# Designing a minibinder for a pyridoxamine 5'-phosphate oxidase family protein

The target is a pyridoxamine 5'-phosphate oxidase family protein from Eubacteriales.

Target sequence: MRRKDREITDKNEIMDIIDRSKVIRIAFTGEEYPYVLPFNFGYEEKDGRMYFYIHTATEGKKNRLLDENNKVAFELDNCRDYVEGSITSLYESVAGCGVMTEIADMSEKLSALGLILKQYGEKTYKPDSSCASRTRVYRLEAKEVSGKANRGK

Starting binder sequence: GEEEDRRIAWFIPFLYPSLLLSGDDEEDFQAFYRLLLENREHFPEEEYDELMRDFLEDLRRWRERNQ

The two are predicted to dock like this:
């Protein structure tokens, strides 16, 4: 069967797009309407699964929504150029869905914070348990992941 | 001690850009405000004053847009 134009299913290509992304957008199940927020993130592939990591303040609406329903959708994208006089834009994106859980184990929490820092090129700072206790950290285990791109050639 | 102060004073500014990016309610901002107040002692005075000033300006702007 013919594939849709510019669909990306190769895991390495998907990870390349994620490596170039700085923001993950996560859609939570809201009380009445979906609730969508952007986050700084880290990620890793482990044993064939994709995991994303975010950190939050200690309290907030997003934290309460996750307590009620931890199934989420997510999207990352790089919209590079709009072509003047054309309905086509150059872009790359990754989208999917998964389950978010708060990381309680301090060792796992420190590892996740390290991955978030790595996404932004920070490799010299290393948070310890006292730093990590000042923020909440969540793991998003991706259940479905797909990519799409228009790179112009 | 001084080593602990340095670690905390480096970490809290790391949290701040994430708050600005994902902050969408008053509770988010109040949680960060409390974090700044509770950790004042770990910062050099000038760095703390600048961070607090920047945060309060961002909070003011957010409140204006969300009235």
């Amino acid at each position: 069967m013919r594939r849709k134009d510019r669909e990306i299913t190769d895991k390495n290509e998907i990870m390349d797009i994620i490596d170039r992304s700085k923001v993950i957008r996560i859609a939570f199940t809201g009380e009445e309407y979906p609730y969508v927020l952007p986050f700084n993130f880290g990620y890793e592939e482990k044993d064939g699964r994709m995991y994303f990591y975010i950190h939050t303040a200690t309290e907030g609406k997003k934290n309460r929504l996750l307590d009620e329903n931890n199934k989420v959708a997510f999207e990352l994208d790089n919209c590079r150029d709009y072509v003047e006089g054309s309905i086509t834009s150059l872009y790359e994106s990754v989208a999917g869905c998964g389950v978010m859980t708060e990381i309680a184990d301090m060792s796992e929490k420190l590892s996740a914070l390290g991955l978030i820092l790595k996404q932004y090129g920070e490799k010299t700072y290393k948070p310890d348990s006292s730093c990590a206790s000042r923020t909440r950290v969540y793991r998003l285990e991706a259940k479905e992941v797909s990519g799409k791109a228009n790179r112009g050639k | 001690g001084e080593e602990e102060d340095r670690r905390i004073a480096w970490f809290i500014p790391f949290l701040y850009p994430s708050l600005l990016l994902s902050g969408d309610d008053e509770e988010d901002f109040q949680a960060f405000y409390r974090l700044l107040l509770e950790n004042r002692e770990h910062f050099p005075e000038e760095e703390y004053d600048e961070l607090m000033r920047d945060f309060l300006e961002d909070l003011r702007r957010w409140r204006e847009r969300n009235q």

Every structure and binding outcome described here is a computational prediction, not a measurement.

## The first helix and the loop after it

Problem: The substitution D24N alters a binder loop residue that hydrogen bonds to target Y35 and packs against target Y35 and L37. Which better describes the variant's predicted binding: stronger or weaker than that of the running best, here the starting design?

Solution: Weaker. The variant has no reliable modelled placement on the target. Asparagine keeps the size of aspartate but drops its charge, which may weaken the hydrogen bond in this design.

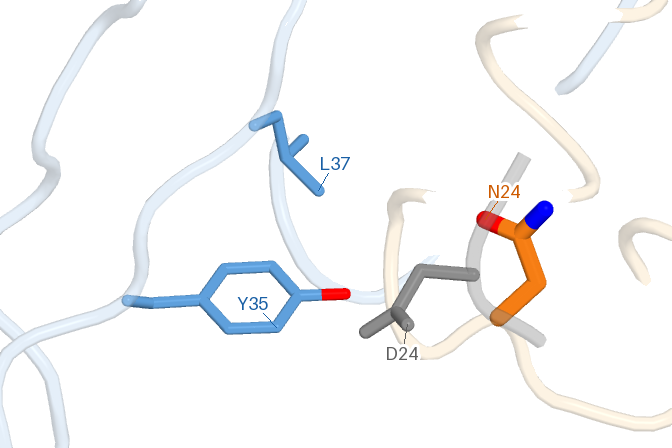
D24N beside target Y35 and L37, with the old side chain in gray, the new one in orange and target residues in blue. In every panel, a dashed line is a polar contact in that particular model; the text counts only contacts that most of the models share.

Problem: Binder L15, in the first helix, packs against target H55 and T135, while binder D25, in the loop, hydrogen bonds to the backbone of target K61. Might a variant with L15A and D25W be expected to bind more poorly?

Solution: Yes, poorer binding is expected, and its position on the target is uncertain. Alanine removes most of a hydrophobic side chain, and tryptophan cannot accept a hydrogen bond as aspartate does. Either could be responsible.

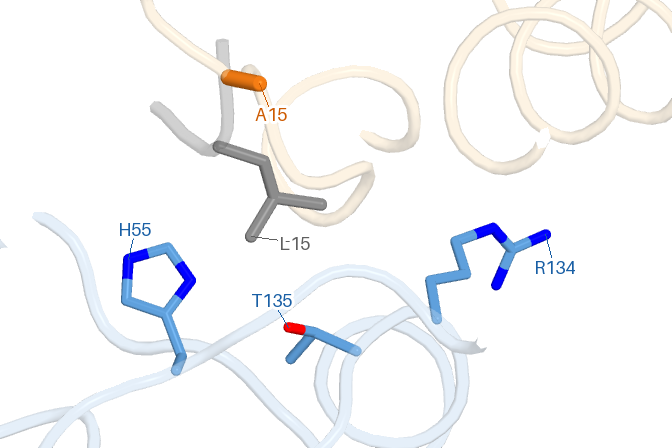
L15A near target H55, R134 and T135, with the variant laid onto the earlier design's pose.

Problem: Binder L21, in the first helix, rests on target V23, P38 and F39, and binder L35, in the second, rests on target R134. Determine whether predicted binding rises after L21F and L35F.

Solution: No, it falls, and no dependable complex emerges. Phenylalanine is bulkier and more rigid than leucine, so one or both rings may fit poorly. The pair does not reveal which.

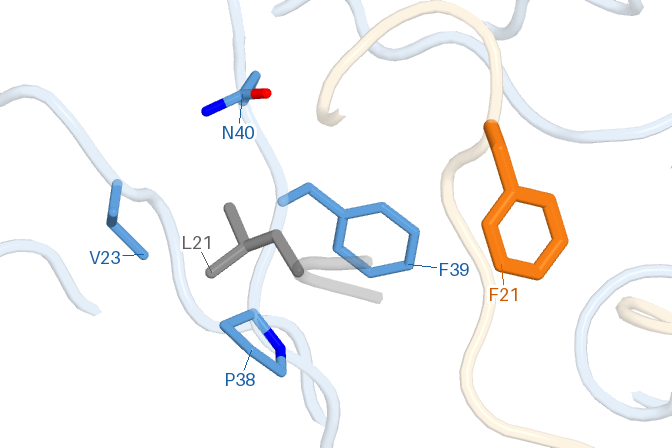
L21F near target V23, P38, F39 and N40, with the variant laid onto the earlier design's pose.

Problem: L15K puts lysine in place of the binder leucine that meets target H55 and T135. Is the variant predicted to be a stronger binder than the running best, or a weaker one?

Solution: A weaker one, with no trustworthy pose. Burying a charge is costly, and the nearby target R134 is also positive, so this spot probably suits a hydrophobic side chain better.

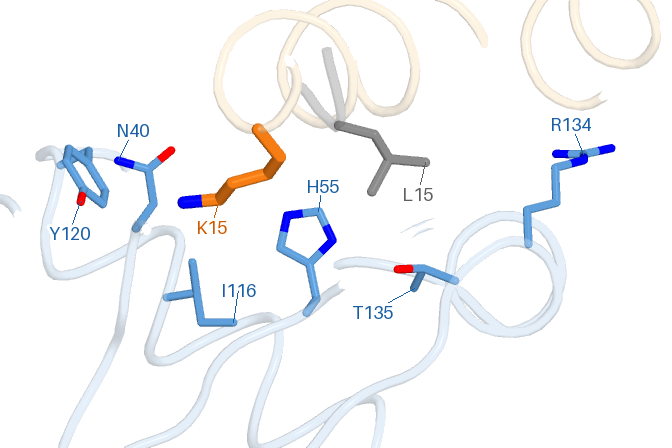
L15K with surrounding target residues, including H55, R134 and T135.

Problem: D25W alone replaces the binder's hydrogen bond partner for the backbone of target K61. Might this variant be expected to bind more poorly?

Solution: Yes, poorer binding is expected, and the pose is again unresolved. The loop probably needs a small hydrogen bond acceptor here. Since D25W is harmful by itself, the earlier pair says little about L15A. The starting design remains the running best.

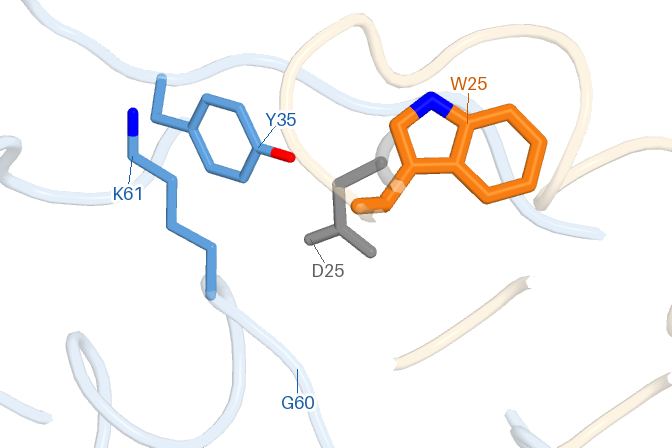
D25W near target Y35, G60 and K61.

## The second helix

Problem: In the binder's second helix, D28 forms a salt bridge with target K62, and N39 hydrogen bonds to and packs against target R134. Determine whether predicted binding rises after D28E and N39D.

Solution: Yes, it rises, and both substitutions enter the running best. Binder E28 keeps the salt bridge and also reaches target A57, while binder D39 forms a salt bridge with target R134. Longer reach and a new complementary charge are both plausible gains, but neither is tested alone.

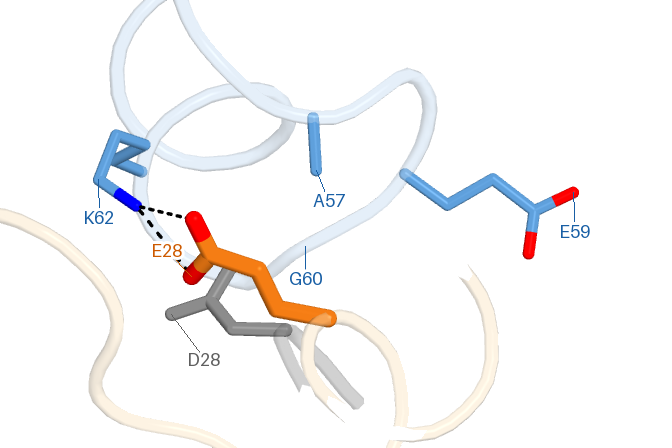
D28E beside target A57, E59, G60 and K62.

Problem: E28R reverses the charge of the binder residue that pairs with target K62 and touches target A57. Which better describes the variant's predicted binding: stronger or weaker than that of the running best?

Solution: Much weaker, and the binder cannot be placed with confidence. The likely cause is that attraction to the target lysine turns into repulsion.

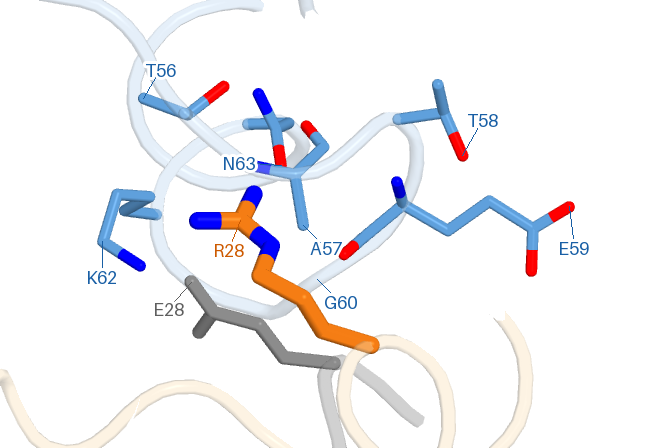
E28R near target A57, E59 and K62, with the variant laid onto the earlier design's pose.

Problem: Binder F32, also in the second helix, has no persistent contact with the target. Might the F32N variant be expected to bind more poorly?

Solution: Yes, far poorer binding is expected, with no settled pose. Target contacts do not explain this. The phenylalanine may help hold the binder's helices together, a job that a small polar side chain would do badly.

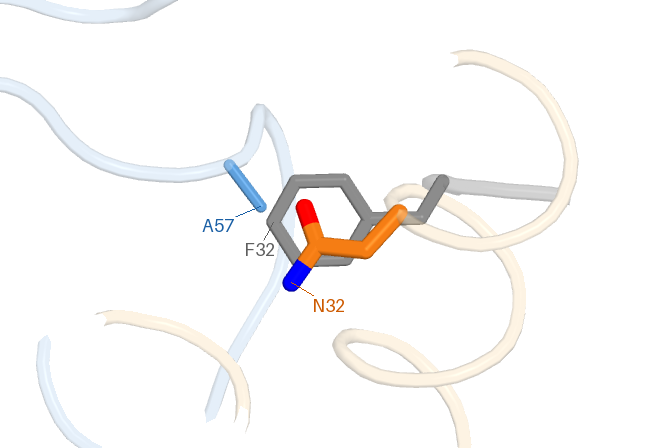
F32N near target A57.

## The flanks of the interface and the supporting helices

Problem: Binder R7, early in the first helix, makes a backbone hydrogen bond with target Y125. Binder D24 still hydrogen bonds to target Y35 and packs against target Y35 and L37. Determine whether predicted binding rises after R7N and D24N.

Solution: Yes, it rises, and both are carried forward. Binder N7 only grazes target Y125, D128 and C131. Binder N24 keeps the hydrogen bond to target Y35 and the packing on target L37, while binder E28 loses touch with target A57.

These contacts offer no clear reason for the gain. D24N alone was unfavorable in the starting design, so either R7N outweighs it or its effect depends on the surrounding sequence.

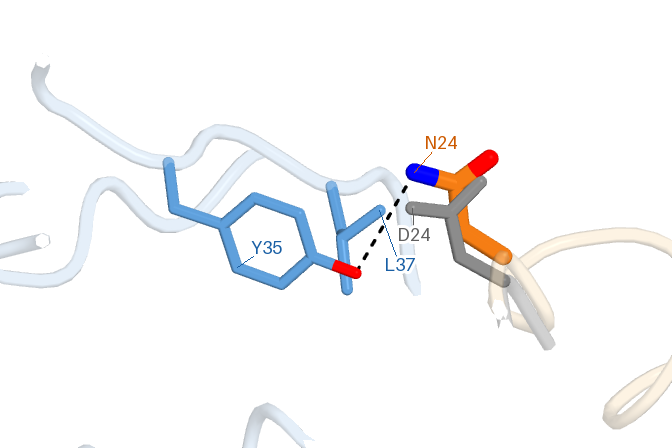
D24N beside target Y35 and L37.

Problem: Binder E27, in the second helix, packs against target E59 and G60 and forms a salt bridge with target R64, but its charge sits close to the like charge of target E59. Is the E27Q variant predicted to be a stronger binder than the running best, or a weaker one?

Solution: A far weaker one, whose placement is unreliable. Glutamine would relieve the repulsion but also give up the salt bridge, and the salt bridge appears to matter more.

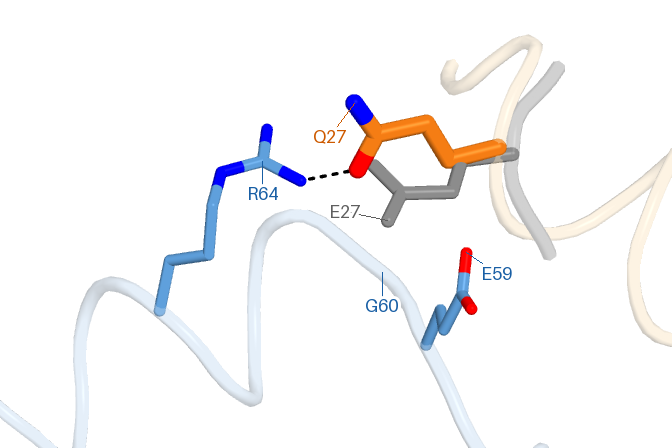
E27Q near target E59, G60 and R64.

Problem: Binder L15 now packs against target R134 and T135, while binder L59, in the third helix, has no lasting target contact. Might a variant with L15S and L59W be expected to bind more poorly?

Solution: Yes, much poorer binding is expected, and no convincing pose is found. Serine removes hydrophobic surface, and tryptophan could crowd the binder's own fold. The blame cannot be divided, although every variant that replaces binder L15 has fared worse.

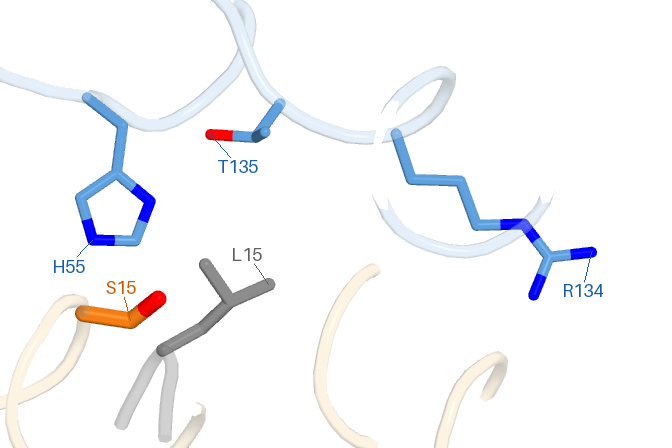
L15S near target H55, R134 and T135.

Problem: Binder N7 lightly brushes target Y125, D128 and C131, and binder F29, in the second helix, makes no regular target contact. Determine whether predicted binding rises after N7R and F29Y.

Solution: No, it falls sharply. Binder R7 packs against target Y125, while binder Y29 still has no steady partner on the target. Binder F11 gains contact with target Y125, and binder D25 with target G60. However, binder I8 leaves target R134, and binder F11 and L15 both leave target T135. The first helix may be seated less well, through either substitution.

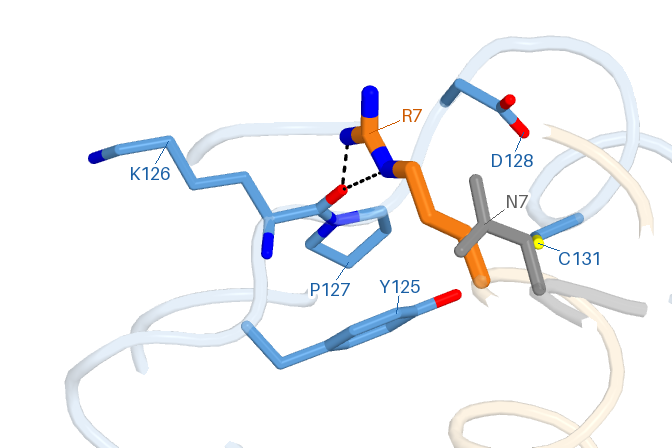
N7R beside target Y125, P127, D128 and C131.

Problem: F29Y alone adds a hydroxyl to that same binder ring, which has no regular target contact. Which better describes the variant's predicted binding: stronger or weaker than that of the running best?

Solution: Weaker. Binder Y29 makes no lasting contact, yet the interface shifts. Binder F14 trades target H55 for target Y120, and binder L19 meets target H55 and T56. Binder I8 again loses target R134, and binder F11 loses target T135.

The hydroxyl may disturb packing within the binder. The drop is smaller than with the pair, suggesting that N7R adds harm of its own. Neither substitution is kept.

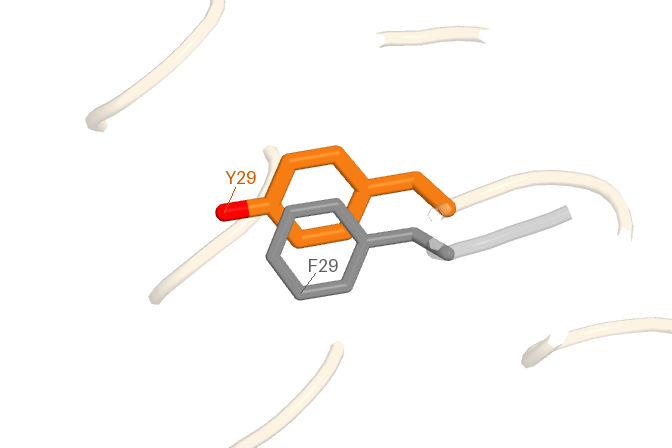
F29Y, with no target residue close enough to be drawn.

## The middle of the first helix and the patch around target R134

Problem: Binder P17, in the first helix, makes only glancing contact with target N40. Might the P17R variant be expected to bind more poorly?

Solution: No; it should bind far better, and it becomes the running best. Binder R17 also just skims target N40. Elsewhere, binder D25 now packs against target G60 and K61, while binder N24 loses its hydrogen bond to target Y35.

The arginine's own contacts do not account for the gain. Proline lacks the backbone NH used in helical hydrogen bonding, so replacing it may steady the helix and reposition the following loop.

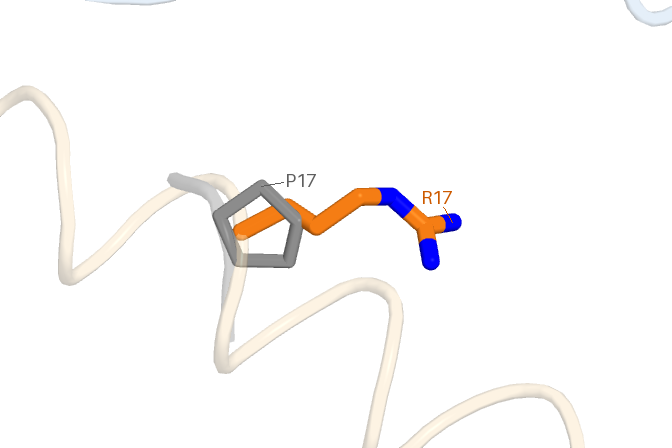
P17R, with no target residue near enough to be shown.

Problem: Binder P13, about a turn earlier in the same helix, has no consistent target contact. Determine whether predicted binding rises after P13Q.

Solution: Yes, it rises, and the substitution is kept. Binder Q13 has no consistent contact either, but its neighbor I12 gains packing against target R134. Binder N7 loses a hydrogen bond to target D128, binder S18 stops packing against target H55, and binder D39 stops packing against target R134 but retains its salt bridge. A more regular helix is again a plausible explanation.

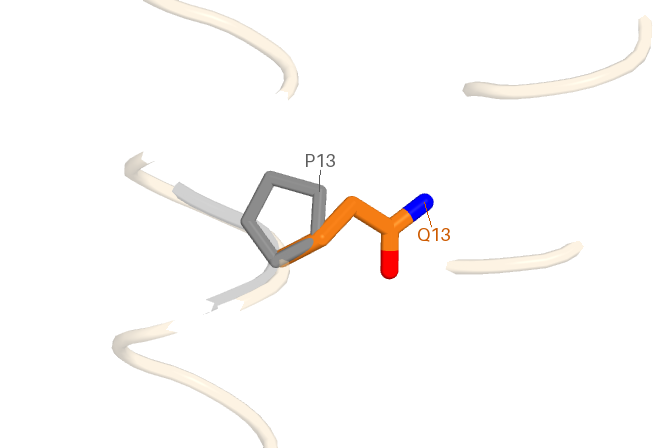
P13Q, with no target residue close enough to appear.

Problem: D39Y replaces the binder aspartate that forms a salt bridge with target R134. Is the variant predicted to be a stronger binder than the running best, or a weaker one?

Solution: A weaker one, so the aspartate stays. Binder Y39 hydrogen bonds to and packs against target R134, binder E38 takes up a salt bridge with that arginine, and binder S22 gains a backbone hydrogen bond with target K62. Meanwhile, binder I8 loses target R134, and binder F11 loses target L113 and T135. The new contacts apparently do not repay the loss of the original salt bridge and first-helix packing.

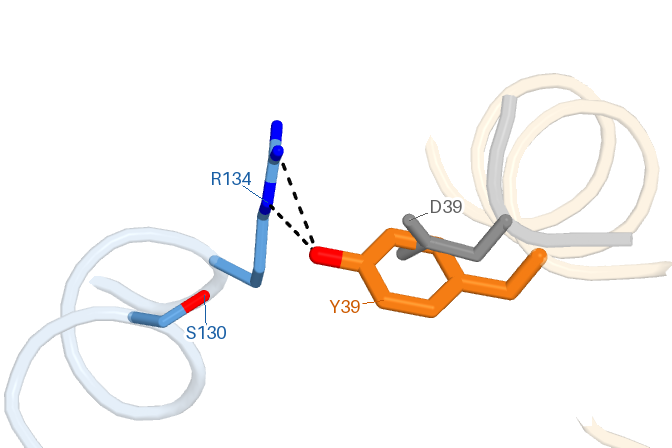
D39Y beside target S130 and R134.

## The whole interface

The best design overall carries R7N, P13Q, P17R, D24N, D28E and N39D. It is predicted to bind far better than the starting design, and its interface is modelled with confidence.

Final binder sequence: GEEEDRNIAWFIQFLYRSLLLSGNDEEEFQAFYRLLLEDREHFPEEEYDELMRDFLEDLRRWRERNQ

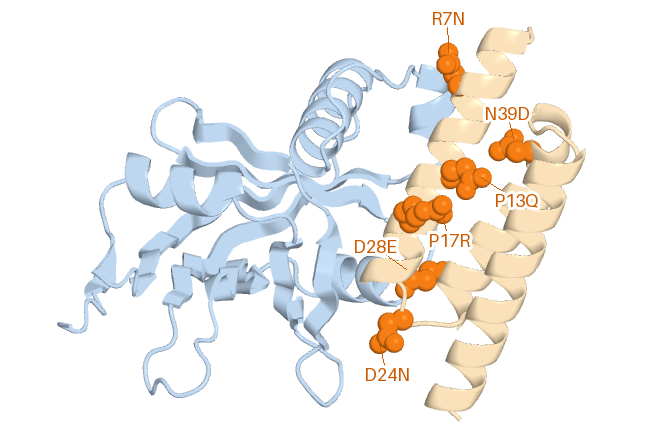
The final complex, with the target in pale blue, the binder in pale orange and the side chains that differ from the start as orange spheres.

The predictions favor a largely hydrophobic face on the binder's first helix. Binder W10, F11 and F14 cover a target surface that includes L113, L117, Y120 and Y125, and binder I8 and I12 lie against target R134. Binder S18 adds hydrogen bonds to target N40 and H55. These roles rest on modelled contacts alone. Leucine is favored at binder position 15, against target R134 and T135, and at position 21, against target P38, F39 and N40, though the latter was changed only in a pair.

Around this face, the predictions favor acidic binder side chains: D25 at the backbone of target K61, E27 at target R64, E28 at target K62 and D39 at target R134. Binder R34 supplies the opposite charge for target E59. Asparagine seems to suit binder position 7 better than arginine, while its value at position 24 depends on context.

Within the binder, the predictions favor helix-friendly residues over proline at positions 13 and 17, and phenylalanine at positions 29 and 32. They argue against lysine at binder position 15, bulky aromatics at 25 or 39, neutralizing 27 and reversing the charge at 28.